The target was the anti-sigma factor antagonist from Paracoccus.

Target sequence: MFRITRPAAGRSCEIRLRTGRLTATNATAFRDQVYDLIDQGEDRLVVDLAAVDFIDSTAISALVGVLKRLGMRGEIVLCGLSGSVAGMFRITRMDKVFPVFADCAAASAALRGRS

Starting nanobody, numbered sequentially along its chain: EVQLVESGGGVVQPGGSLRLSCAASGFALEDEYMYWYRQAAGIERELIASILPGGFINYVKSVKGRFTISRDNSENTMYLQMNSLRAEDTGLYYCAKRPHGWSIPSPNYRFDPDYWGQGTLVTVSS

The two are predicted to dock like this:
């Protein structure tokens, strides 16, 4: 479903989705696996959606759940959104909630300065 | 121009209440990540409460249940209702704004607050 990478020079945890769709069939499983990472101490998350070309309301709820689990001291940022997925974020107003970067190198660079 | 102006601080006895205000100008407060911080003498600023776009609210454990963050979008003002005040709540209270980022192209984007108020002093003394 996804691959986890911790760049040697950064403090971020990069989560690359390996599925074309994030929907009711897999979104809860994704969320629960990210919850486990947060519980283990990961508090700077980059979610790479480059492979994803469709999301639904369950996927959005899963991302909101992750945001809430991180609390005030954690950060989640998104990158690699396709035009259709970005459109879904705008329609649902999630573009006001999640920081979105054009690519994941930019997202990881932004998180390097965080304490 | 972005401005944040805190008010409502004062002297209060333990167990008392105060309501702080943060009047914002130069941006729509409902569209930004907004925070309350406090700073006791000789200590680093402490983040105590946040309200995000969409109405997502968080508190640190030490104030949860006693403090309530809210906003009035028509007045472009954020509030902090502080109940059951304790001596350890004494300090300078700041509101702060964090830049909102969508399709951010710049490696210089920061997640730390970029604008702060001047602070309002809260003194809890017996």
């Amino acid at each position: 479903m996804f691959r986890i990478t911790r760049p040697a020079a950064g403090r971020s945890c990069e989560i690359r989705l390996r599925t074309g769709r994030l929907t009711a069939t897999n979104a809860t499983a994704f969320r629960d696996q990210v919850y486990d990472l947060i519980d283990q101490g990961e508090d700077r998350l980059v979610v790479d959606l480059a492979a994803v070309d469709f999301i639904d309301s369950t996927a959005i709820s899963a991302l909101v759940g992750v945001l809430k689990r991180l609390g005030m001291r954690g950060e989640i940022v998104l990158c690699g959104l396709s035009g259709s997925v970005a459109g879904m974020f705008r329609i649902t107003r999630m573009d006001k909630v999640f920081p979105v970067f054009a690519d994941c190198a930019a997202a990881s660079a932004a998180l390097r300065g965080r304490s | 121009e972005v401005q944040l102006v805190e008010s409502g601080g004062g002297v209060v006895q333990p167990g008392g209440s105060l309501r702080l205000s943060c009047a914002a100008s130069g941006f729509a407060l409902e569209d930004e990540y907004m925070y309350w911080y406090r700073q006791a003498a000789g200590i680093e600023r402490e983040l105590i409460a946040s309200i995000l776009p969409g109405g997502f609210i968080n508190y640190v454990k030490s104030v949860k249940g006693r403090f309530t963050i809210s906003r009035d979008n028509s007045e472009n003002t954020m509030y902090l209702q502080m109940n059951s005040l304790r001596a350890e709540d004494t300090g300078l209270y700041y509101c702060a704004k964090r830049p909102h980022g969508w399709s951010i192209p710049s490696p210089n984007y920061r997640f730390d607050p970029d604008y702060w108020g001047q602070g309002t002093l809260v003194t809890v003394s017996s």

Every structure and binding effect described here was predicted by computation rather than measured.

The first candidate carried L52->W in the binder's CDR2, where the leucine only grazed target L67. Computed binding went down sharply. No reliable pose emerged, but the likely problem was too little room for an indole ring.

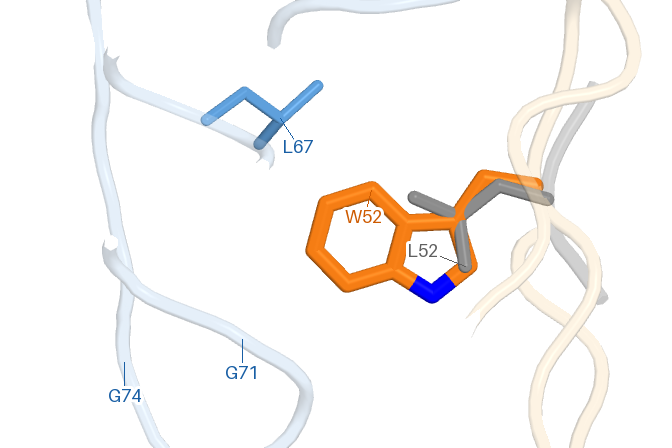
L52->W near target L67, G71 and G74, with the old side chain in gray, the new one in orange and target residues in blue. These views use one predicted model apiece and draw its polar contacts as dashes; the text follows the consensus of the predictions, so the two can differ.

In CDR3, H100->K replaced a histidine that hydrogen-bonded to the backbone of target D95 and rested against target K96. Computed binding went down from the start, and the complex could not be modelled with confidence. The lysine may have lost that bond while bringing a positive charge close to K96.

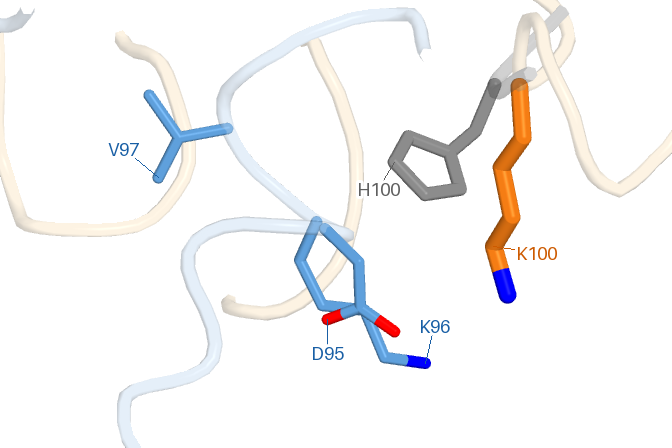
H100->K beside target D95, K96 and V97.

One candidate combined N58->V in CDR2 with G101->V, I104->V and F111->D in CDR3. Binder N58 lay against target G71 and M72, while binder G101 and I104 made backbone hydrogen bonds with target V100, and I104 also touched target F101. Binder F111 sat among target E75, V77, P99, F101, A110, L111 and R114. Computed binding fell far below that of the start, with no dependable pose. Placing aspartate in the largely hydrophobic site around binder F111 was a plausible cause, though no substitution was isolated.

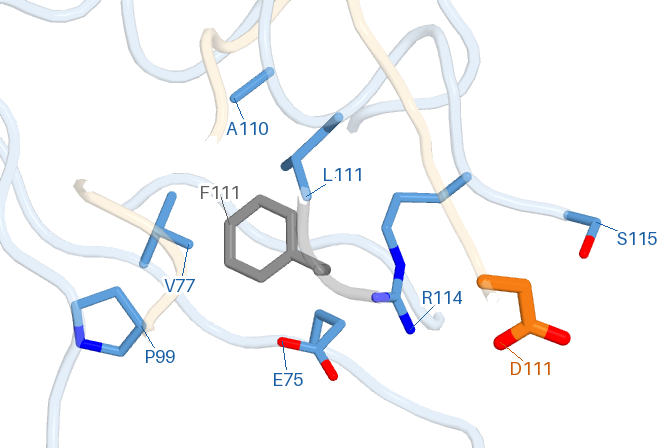
F111->D, laid onto the earlier design's pose, among target E75, V77, P99, A110, L111 and R114.

Y109->H changed a CDR3 tyrosine in only light contact with target F101 and A110. Computed binding went down, so the start remained the best design so far. The candidate's placement was uncertain, but a smaller, more polar ring may have suited those nonpolar neighbors less well.

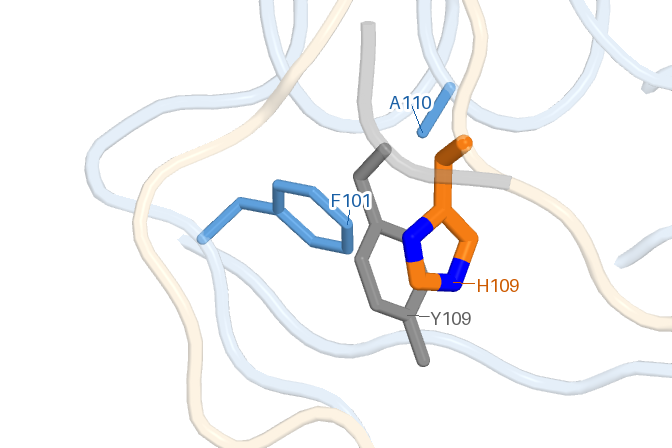
Y109->H next to target F101 and A110.

S103->L altered a CDR3 serine whose backbone hydrogen-bonded to that of target V100. Computed binding went up by a large margin, and this became the best design so far. The leucine kept the same bond and added no contact, so its contacts did not explain the gain. It may have favored the extended backbone shape that such pairing needs.

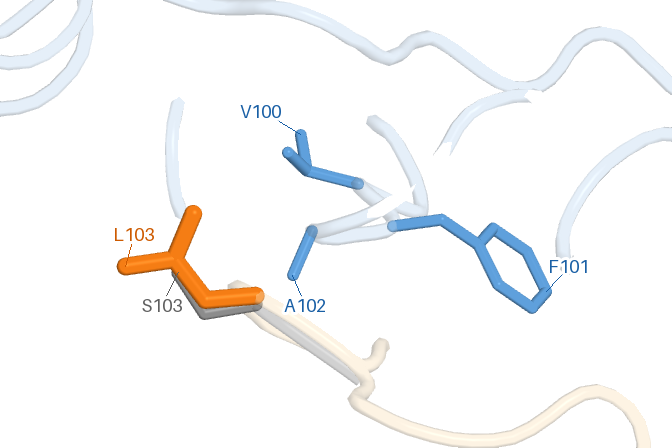
S103->L alongside target V100, F101 and A102.

With S103->L carried forward, F111->L replaced the CDR3 ring that now touched target E75, V77, A110, L111 and R114. This sent computed binding down. The leucine reached only target P99, and binder P107 lost its contact with target A109. A smaller side chain apparently could not fill the site, even though it was hydrophobic.

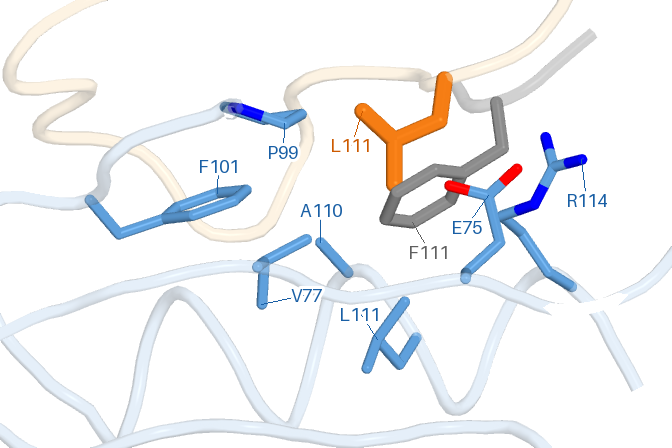
F111->L among target E75, V77, P99, F101, A110, L111 and R114.

In CDR1, D31->E lengthened an aspartate that lay against target K96. Computed binding went down relative to the best design so far. Yet the glutamate formed a salt bridge with K96, and binder F111 gained contact with target F101, so the contacts did not account for the loss. A salt bridge between flexible side chains does not always repay the cost of ordering them and displacing their water.

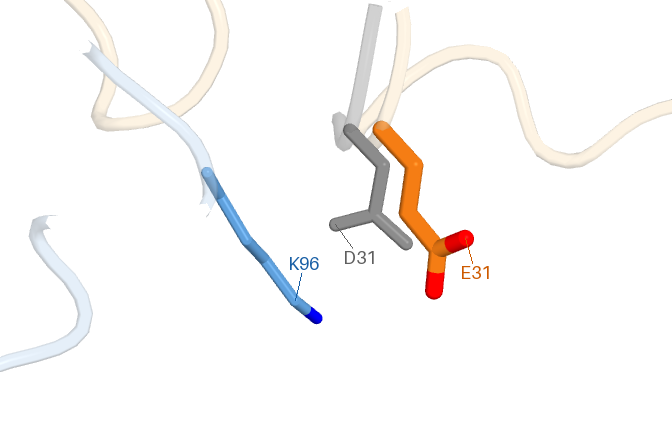
D31->E beside target K96.

The next candidate joined P53->I in CDR2 to I104->D, Y109->F and F111->D in CDR3. The proline touched target K96, and the tyrosine touched target F101. The isoleucine made backbone hydrogen bonds with target V100 and A102 and leaned on V100 and F101, while the phenylalanine occupied its site around target V77 and L111. Computed binding dropped steeply, and no trustworthy pose was found. Replacing two hydrophobic contact residues with charged ones probably hurt, although the individual effects could not be separated.

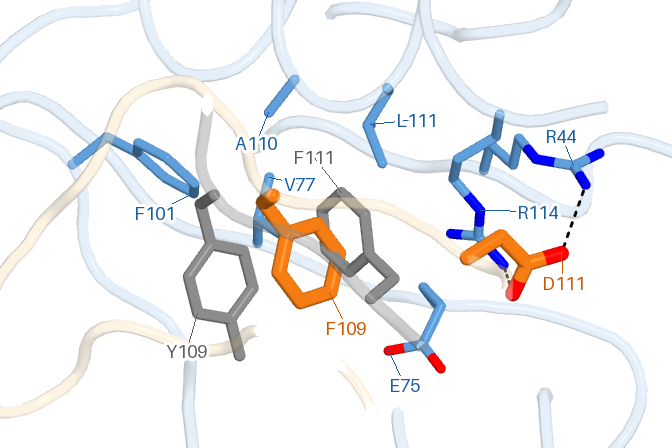
F111->D and Y109->F near target R44, E75, V77, F101, A110, L111 and R114.

F111->Y added a hydroxyl to the binder ring lying against target E75, V77, A110, L111 and R114. Computed binding went far down. The pose was left unresolved, but the site may have offered the hydroxyl neither room nor a suitable hydrogen-bond partner.

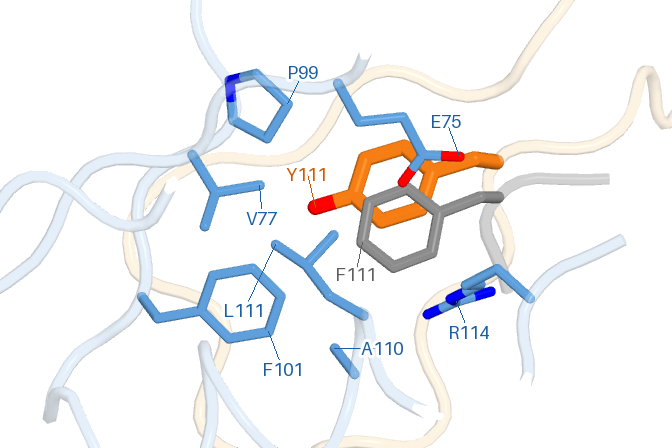
F111->Y with target E75, V77, P99, F101, A110, L111 and R114.

N58->D put a negative charge on the CDR2 position that touched target G71 and M72. Computed binding went up, and the substitution joined S103->L in the best design so far. The aspartate stayed against M72 and formed a hydrogen bond to its backbone. That bond, gained with almost no change in size, was the likely source of the improvement.

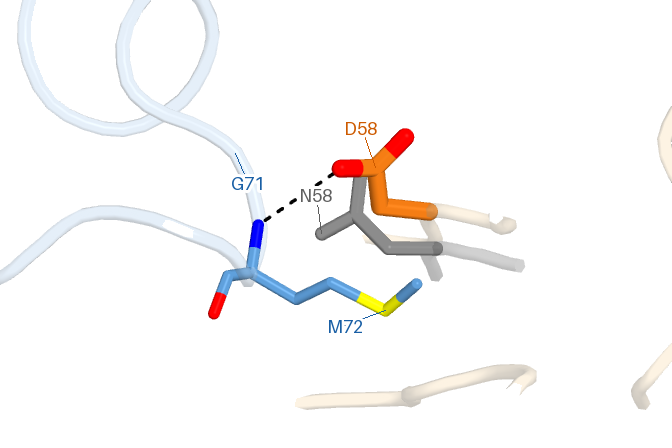
N58->D beside target G71 and M72.

W102->Y shrank a CDR3 tryptophan that contacted target L81, A86, F89, R90, D95 and V100. Computed binding held about level, and the tryptophan was retained. The tyrosine touched only target D95 and V100, while binder D58 gained contact with target G71. The wider reach of the tryptophan therefore seemed to contribute little.

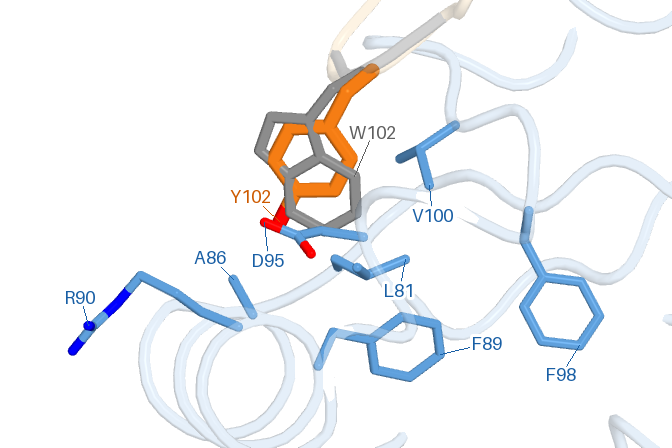
W102->Y near target L81, A86, F89, R90, D95 and V100.

F111->W enlarged the binder ring, which at this stage met target E75, V77, F101, A110, L111 and R114. The result was a large drop in computed binding. The tryptophan kept only E75, V77 and R114 of those partners, and binder Y33 no longer rested against target V97. Together with the leucine and tyrosine candidates, this suggested a site closely matched to the size and nonpolar character of phenylalanine.

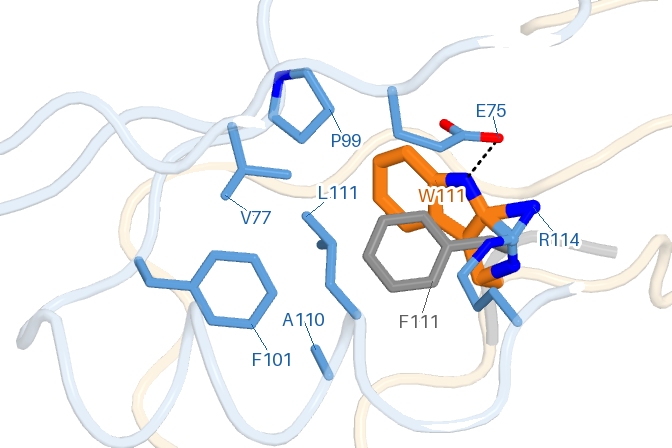
F111->W among target E75, V77, P99, F101, A110, L111 and R114.

Another candidate combined E32->Y in CDR1 with H100->D, G101->W and S106->L in CDR3. The glutamate had no lasting contact with the target, and the histidine lay against target K96. The glycine made a backbone hydrogen bond with target V100, and the serine just brushed target F101 and A106. Computed binding went up, and all four substitutions entered the best design so far.

Binder W101 hydrogen-bonded to the backbones of target D95 and F98 and spread across target K96, V97, F98, P99 and F101. Binder L106 settled against target F101, A106, A107 and A110, whereas binder Y32 and D100 made no steady contact. Elsewhere, binder W102 exchanged target L81 and A86 for K96, and binder D31 lost touch with K96. The added hydrophobic packing plausibly drove the gain, but no single substitution could be credited.

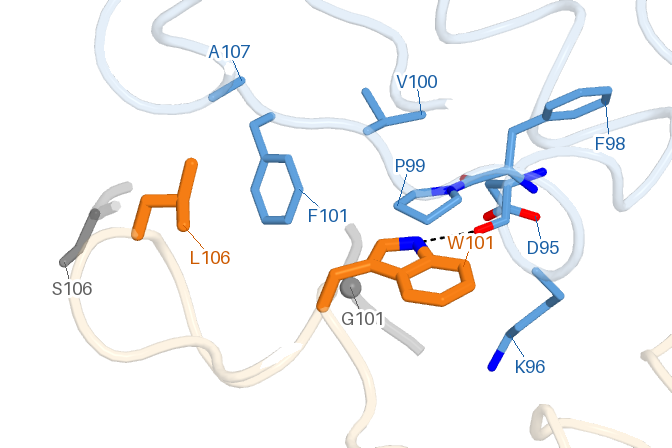
G101->W and S106->L with target D95, K96, F98, P99, V100, F101 and A107.

D58->R reversed the charge of the CDR2 aspartate that touched target M72 and bonded to its backbone. Computed binding went down heavily. The arginine touched target G71 and M72 but bonded to the backbone of G71 instead. Binder S50 lost contact with M72, and binder D31 gained a salt bridge with target R93. The long, positive side chain probably disturbed a fit around M72 that the shorter asparagine and aspartate had allowed.

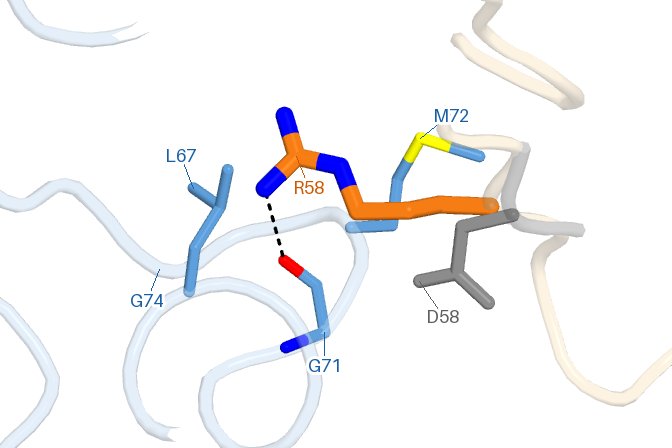
D58->R near target L67, G71, M72 and G74.

P53->V, F56->M and D58->E in CDR2 were tried together with R98->Y in CDR3. The proline touched target K96, and the phenylalanine lay across target V64, K68 and V97. The aspartate bonded to the backbone of target M72, and the arginine formed a salt bridge with target E75. Computed binding ended far below that of the best design so far, and the binder could not be placed reliably. Losing both the salt bridge and the aromatic packing may have been responsible, though none of these substitutions was tested alone.

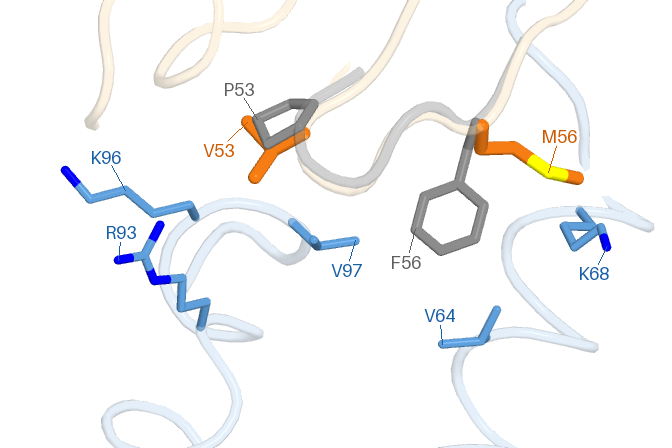
F56->M and P53->V, laid onto the earlier design's pose, with target V64, K68, R93, K96 and V97.

The best design overall carried E32->Y, N58->D, H100->D, G101->W, S103->L and S106->L. Its computed binding was far above that of the start, and its interface was predicted with confidence.

Final sequence: EVQLVESGGGVVQPGGSLRLSCAASGFALEDYYMYWYRQAAGIERELIASILPGGFIDYVKSVKGRFTISRDNSENTMYLQMNSLRAEDTGLYYCAKRPDWWLIPLPNYRFDPDYWGQGTLVTVSS

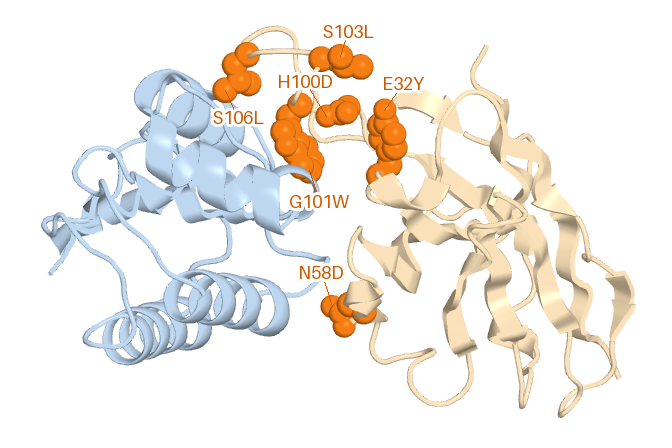
The whole final complex, with the target in pale blue, the binder in pale orange and the side chains that differ from the start as orange spheres.

Against this target, the predictions favored a CDR3 rich in well-fitted hydrophobic side chains. The clearest preference was for phenylalanine at binder position 111, against target V77, A110 and L111, where leucine, tyrosine and tryptophan each lowered computed binding. Binder W101 covered target K96 through P99 and joined binder L106 and Y109 around target F101, although W101 and L106 were supported only as part of a group. Leucine was strongly favored over serine at binder position 103 for reasons the contacts left open, while position 102 accepted either tryptophan or tyrosine.

Around target M72, the predictions favored a short hydrogen-bond acceptor, binder D58, alongside binder L47, S50 and V60. The best design also kept binder Y33 and F56 on target V97, binder P53 on target K96, and the salt bridge from binder R98 to target E75, none of which was tested singly. The predictions argued against tryptophan's bulk at binder position 52, positive side chains at 58 and 100, histidine at 109 and glutamate at 31, as well as combinations that put aspartate on hydrophobic contacts.